Biochemist: The target is a DUF493 domain-containing protein from Campylobacterota.

Target sequence: METINEKLEKEELSYPRQWGFKIIGRDKEKLAAAVKEVLGHKEHLSSPGNASRTGKFHSHNASCHVESKEERDKLFKAFQDHEDVDMVI

Starting binder: QKKKKKIQKFLLKLLKIYQKNGKISTTSLKKATNMVMAEFDVDEDDILDFLDLLEQGEDPDSPSQVSFRGKSVVFTKKQLKELFKMFKKLQQ

Structural biologist: Every structure and outcome here is a computed prediction, not an experimental measurement.

Biochemist: The first design makes K3Q and L53N in the binder. What do the original residues touch?

Structural biologist: Lys3 lies near the target's like-charged Arg26, while Leu53, in helix 3, rests against target Ile24, Ala51, Ser52, Phe57, His58 and Ser59. The pair is predicted to weaken binding greatly, leaving no reliable pose. A polar amide probably suits that partly hydrophobic patch poorly, though the mutations are not separated.

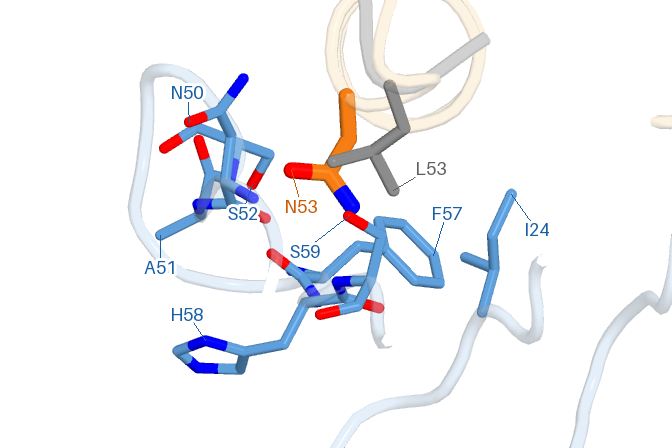
L53N beside target Ile24, Phe57 and Ser59, with the old side chain gray, the new one orange and target residues blue. The close-ups each come from a single predicted structure, whose polar contacts are dashed; the description keeps to bonds found in a majority of the models.

Biochemist: What about Q19N with Q65N?

Structural biologist: Gln19 grazes target Asn5. Gln65, on strand 1, hydrogen-bonds to target Arg72 and Asp73 and leans on Phe76. Predicted binding is far weaker, and the placement is uncertain. Asparagine keeps the amide but may be too short to reach Gln65's partners.

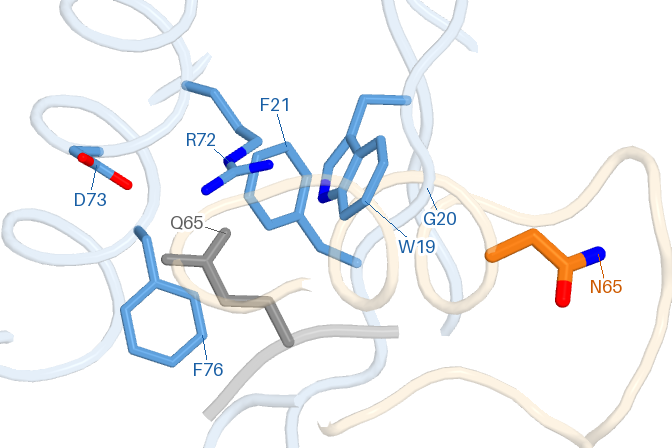
Q65N laid onto the parent's pose, near target Arg72, Asp73 and Phe76.

Biochemist: And Q79E with F84I?

Structural biologist: Both sit in helix 4, without lasting target contact. Predicted binding is essentially unchanged. The replacements also stay clear of the target, and the parent stands.

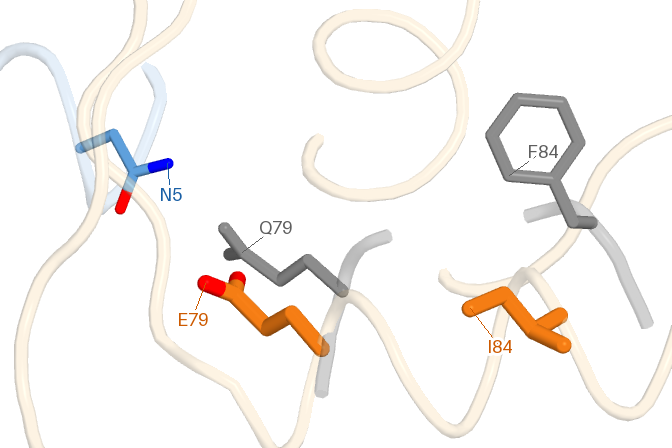
Q79E and F84I, with target Asn5.

Biochemist: How do D49E and L54A fare, in helix 3?

Structural biologist: Asp49 lies against target Ser52, Thr54 and Phe57, hydrogen-bonding to Thr54, and Leu54 touches target Ile24 and Ile89. Together the mutations are predicted to strengthen binding, making this the new parent. Glu49 adds a hydrogen bond to Ser52, perhaps through its longer reach, while Ala54 retains only Ile89. Either could be responsible.

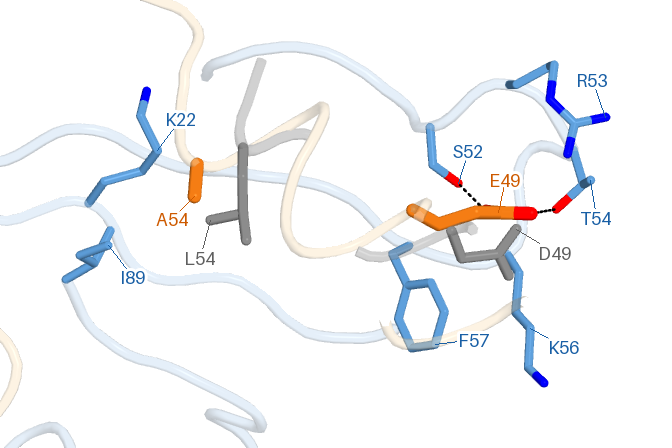
D49E and L54A with target Ser52, Thr54, Phe57 and Ile89.

Biochemist: What happens with F50M, V74I and F75L?

Structural biologist: Phe50, in helix 3, nestles against target Ile24, Phe57, Asp86 and Met87. On strand 2, Val74 skims target Leu8, Leu13, Trp19 and Arg72, and Phe75 meets Ile89. This design is predicted to weaken binding sharply and has no dependable pose. Losing two aromatic rings may cost packing, but Ile74 could also contribute.

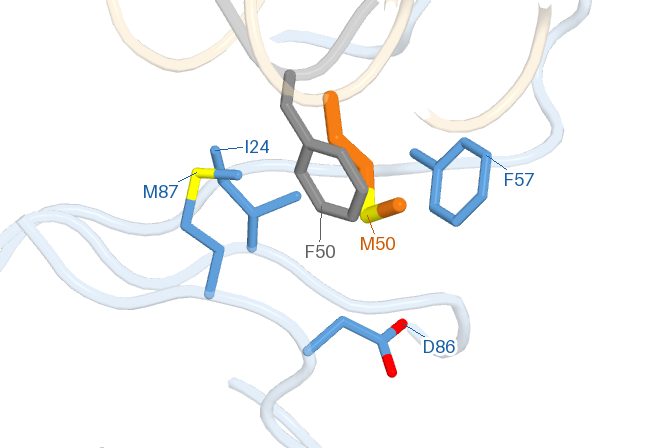
F50M among target Ile24, Phe57, Asp86 and Met87.

Biochemist: Suppose the mutations are Q8N and F50Y.

Structural biologist: Gln8, in helix 1, hydrogen-bonds to the backbone of target Val88, and Phe50 occupies the patch just described. Predicted binding holds about level, so neither is kept. Asn8 preserves the backbone bond, and Tyr50 keeps the packing while hydrogen-bonding to target Asp86. Retaining a ring may be what matters at 50.

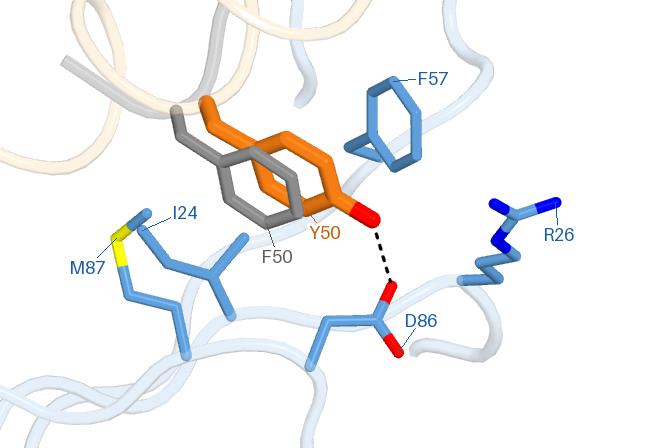
F50Y with target Ile24, Phe57, Asp86 and Met87.

Biochemist: What of Q1Y, N21G and E49L?

Structural biologist: Gln1 brushes target Asp81, Asn21 makes a backbone hydrogen bond with target Asn5, and Glu49 bonds to target Ser52 and Thr54. The three are predicted to weaken binding severely, with no trustworthy placement. Leucine may be too greasy for that polar loop, and glycine could loosen the binder's own loop.

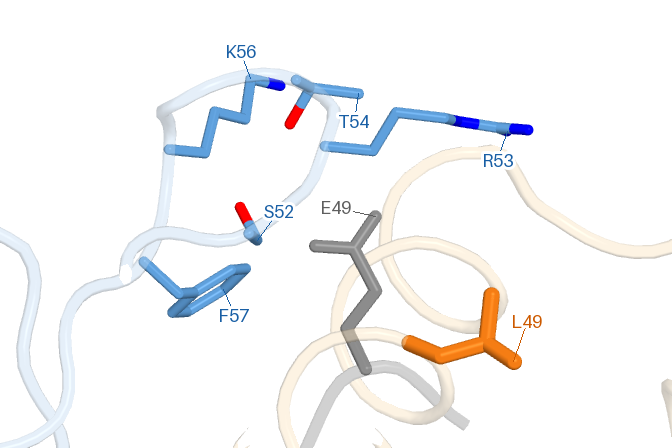
E49L beside target Ser52, Thr54 and Phe57.

Biochemist: And Q8E with Q65R?

Structural biologist: Gln8 holds the backbone of target Val88, and Gln65 links target Arg72 and Asp73. These mutations are predicted to weaken binding. Glu8 keeps its bond and gains target Gln80 and Met87. Arg65, however, loses both hydrogen bonds, rests on target Trp19 and brings positive charge near Arg72, the likelier problem.

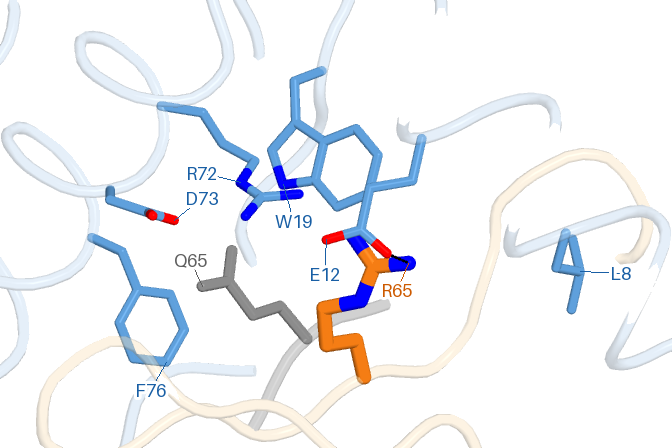
Q65R near target Trp19, Arg72 and Asp73.

Biochemist: What do K4R and P63S do?

Structural biologist: Lys4, in helix 1, hydrogen-bonds to the backbone of target His82 and Glu83 and touches Val85 and Asp86. Pro63, on strand 1, sits against target Trp19. Modelled binding becomes much weaker, without a settled pose. Arginine's broad tip may fit those backbone oxygens poorly, or serine may lose proline's packing and rigidity.

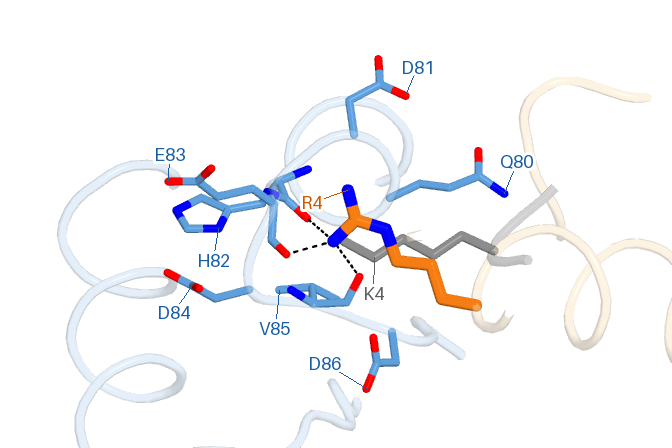
K4R beside target His82, Glu83, Val85 and Asp86.

Biochemist: How about K3E with E49H?

Structural biologist: Lys3 neighbors target Arg26, and Glu49 bonds to target Ser52 and Thr54. The combination is predicted to weaken binding greatly, and no clear pose emerges. Reversing the charge at 3 should relieve repulsion, so I suspect histidine's ring fits the target loop badly, though that remains untested alone.

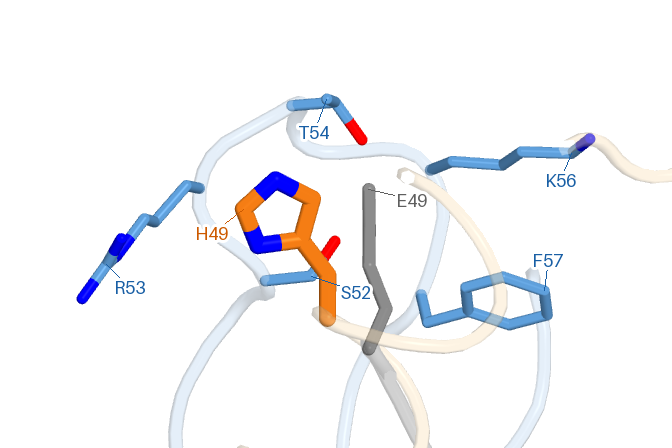
E49H with target Ser52, Thr54 and Phe57.

Biochemist: What comes of L11I, A54K and Q65R?

Structural biologist: Leu11 lightly touches target Ile89, Ala54 rests on it, and Gln65 bonds to target Arg72 and Asp73. Binding is predicted to be far weaker, with the placement unresolved. Arg65 may again be repelled by Arg72, and lysine puts a charge beside a hydrophobic residue.

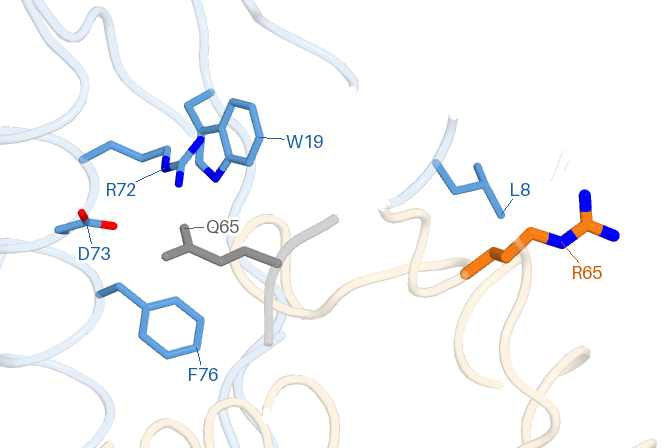
Q65R laid onto the parent's pose, near target Trp19, Arg72 and Asp73.

Biochemist: And Y18H with D46N?

Structural biologist: Tyr18 just reaches target Asn5. Asp46, in helix 3, forms a salt bridge with target Lys56 and contacts Phe57. The prediction is a large loss of binding and no reliable arrangement. Neutral asparagine cannot form that salt bridge, a plausible cause, though His18 may share the blame.

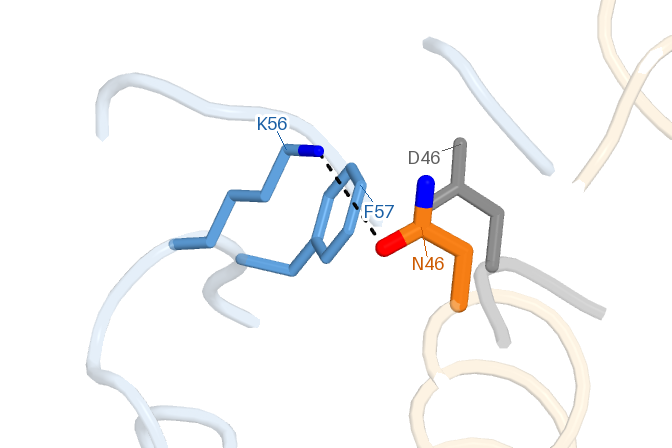
D46N beside target Lys56 and Phe57.

Biochemist: What about K5N and E55V?

Structural biologist: Neither Lys5, in helix 1, nor Glu55, in helix 3, touches the target consistently. The pair is predicted to strengthen binding and becomes the parent. The new residues stay off the target too, while binder Lys4 trades a backbone bond with target Glu83 for one with Gln80. The contacts don't explain the gain.

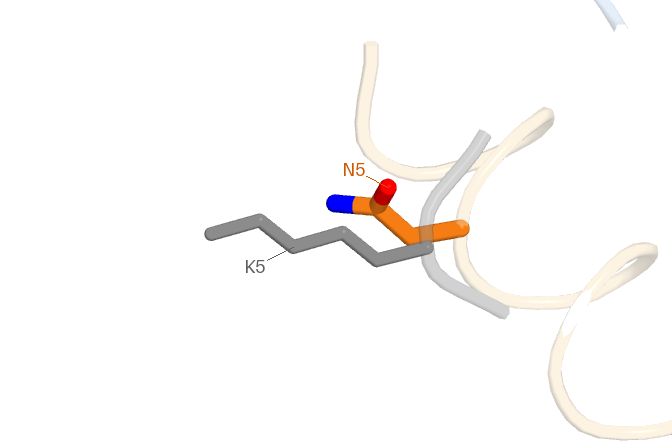
K5N, with no target residue close enough to draw.

Biochemist: How does L53I with L80F turn out?

Structural biologist: Leu53 now contacts target Ile24, Asn50, Ser52, Phe57, His58 and Ser59, while Leu80, in helix 4, grazes target Ile89. This design is predicted to weaken binding markedly. Ile53 keeps most neighbors, swapping Ser52 for Ala51, and Phe80 skims target Met87. Such small contact changes explain little, although isoleucine's branching near the backbone may suit the helix less well.

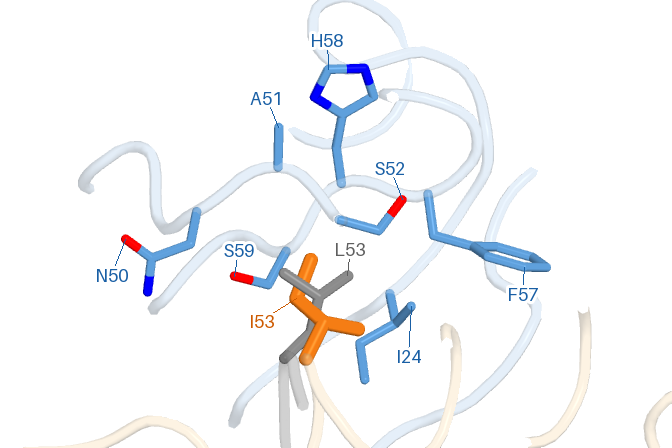
L53I among target Ile24, Asn50, Ala51 and Phe57.

Biochemist: And L53Y with F75V?

Structural biologist: Leu53 fills that same site, and Phe75 lies on target Ile89. The mutations are predicted to weaken binding. The binder shifts, Tyr53 retains only target Asn50, Val75 loses contact, and binder Asp46 loses its salt bridge. Tyrosine is probably too bulky for a site that seems to favor leucine's shape.

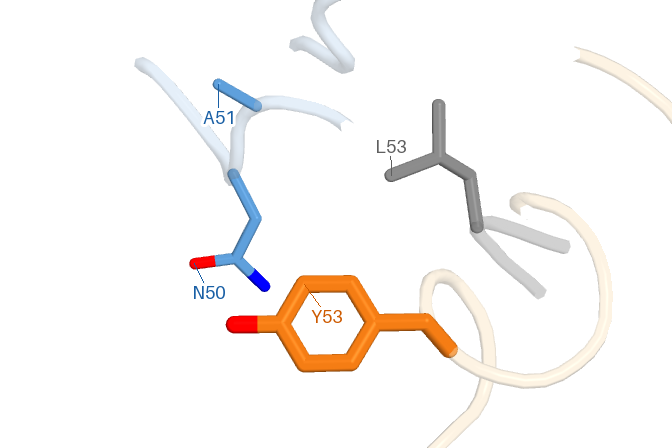
L53Y near target Asn50 and Ala51, with the old binder laid onto the new pose.

Biochemist: What happens with V74I and L80A?

Structural biologist: In this parent, Val74 touches target Glu11 and Leu80 is at the edge of target Ile89. Weaker binding is predicted. Ile74 meets target Trp19 instead, and Ala80 makes no lasting contact. The extra bulk at 74 may fit poorly, or alanine may undermine the binder's own packing.

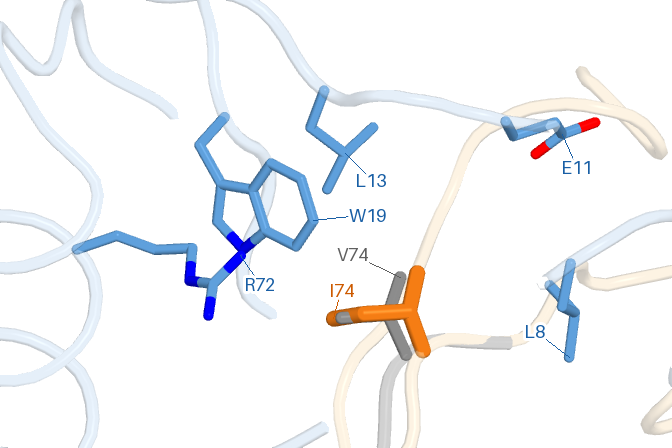
V74I near target Glu11, Leu13 and Trp19.

Biochemist: What of Q8F, E49S and S64A?

Structural biologist: Gln8 bonds to the backbone of target Val88, Glu49 to target Ser52 and Thr54, and Ser64, on strand 1, touches target Ile89. The trio is predicted to strengthen binding greatly, giving a new parent. Phe8 spreads across target Phe76, Gln80, Met87 and Val88. Ser49 keeps only target Phe57, Ala64 brushes target Trp19 and Ile89, and binder Glu58 gains a salt bridge with target Lys22. Burying the new ring is a likely contributor, though not isolated, and Glu49's hydrogen bonds appear dispensable.

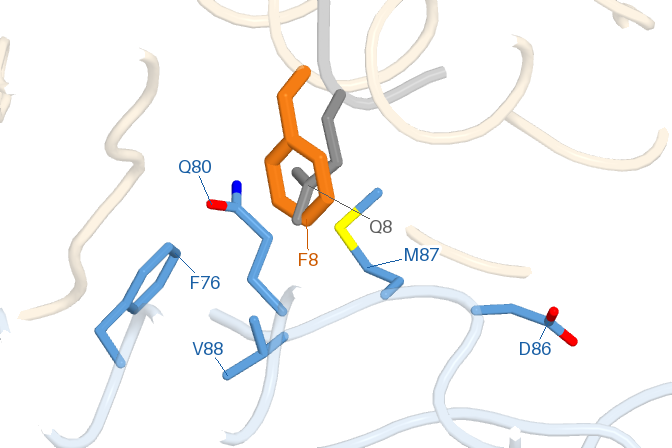
Q8F against target Phe76, Gln80, Met87 and Val88.

Biochemist: And Q1H with V74I?

Structural biologist: Gln1 skims target Gln80 and Asp81, and Val74 now rests on target Leu13 and Trp19. Here the mutations are predicted to weaken binding substantially. His1 meets target Glu83 and Ile74 adds target Glu9, but binder Phe8 loses target Phe76, and binder Ser72 loses its hydrogen bond to target Arg72. The larger side chain may nudge neighboring contacts apart.

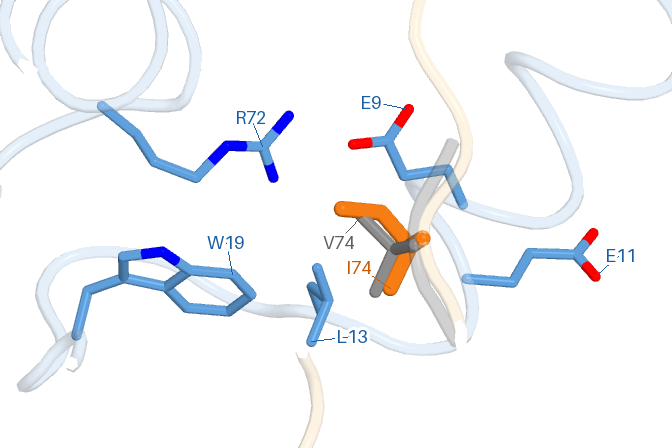
V74I with target Glu9, Leu13 and Trp19.

Biochemist: Which design is best overall?

Structural biologist: The one carrying K5N, Q8F, D49S, L54A, E55V and S64A. It is predicted to bind far more strongly than the starting binder, with a confidently modelled interface.

Final binder: QKKKNKIFKFLLKLLKIYQKNGKISTTSLKKATNMVMAEFDVDEDDILSFLDLAVQGEDPDSPAQVSFRGKSVVFTKKQLKELFKMFKKLQQ

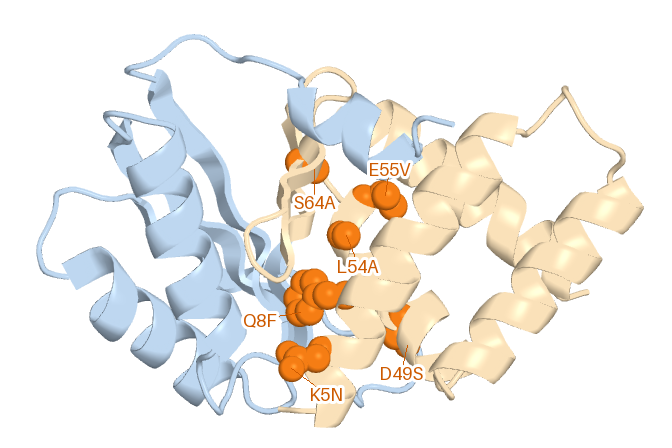
The final complex, with the target pale blue, the binder pale orange and side chains that differ from the start as orange spheres.

Biochemist: So what does this target want from a binder?

Structural biologist: The predictions favor a hydrophobic center: phenylalanine at binder position 8 against target Phe76 and Met87, an aromatic ring at 50 against Ile24, Phe57 and Met87, and leucine at 53 beside Ile24 and Phe57. Binder Pro63 and Val74 cover target Trp19.

Around that center, they favor binder Lys4 bonding to the target backbone, Asp46 and Glu58 pairing with target Lys56 and Lys22, and Gln65 reaching target Asp73. Position 49 accepts serine or an acidic side chain.

They argue against asparagine, isoleucine or tyrosine at 53, arginine or asparagine at 65, leucine or histidine at 49, and isoleucine at 74. Every mutation came with others, so each preference is an inference, best supported where several designs agree.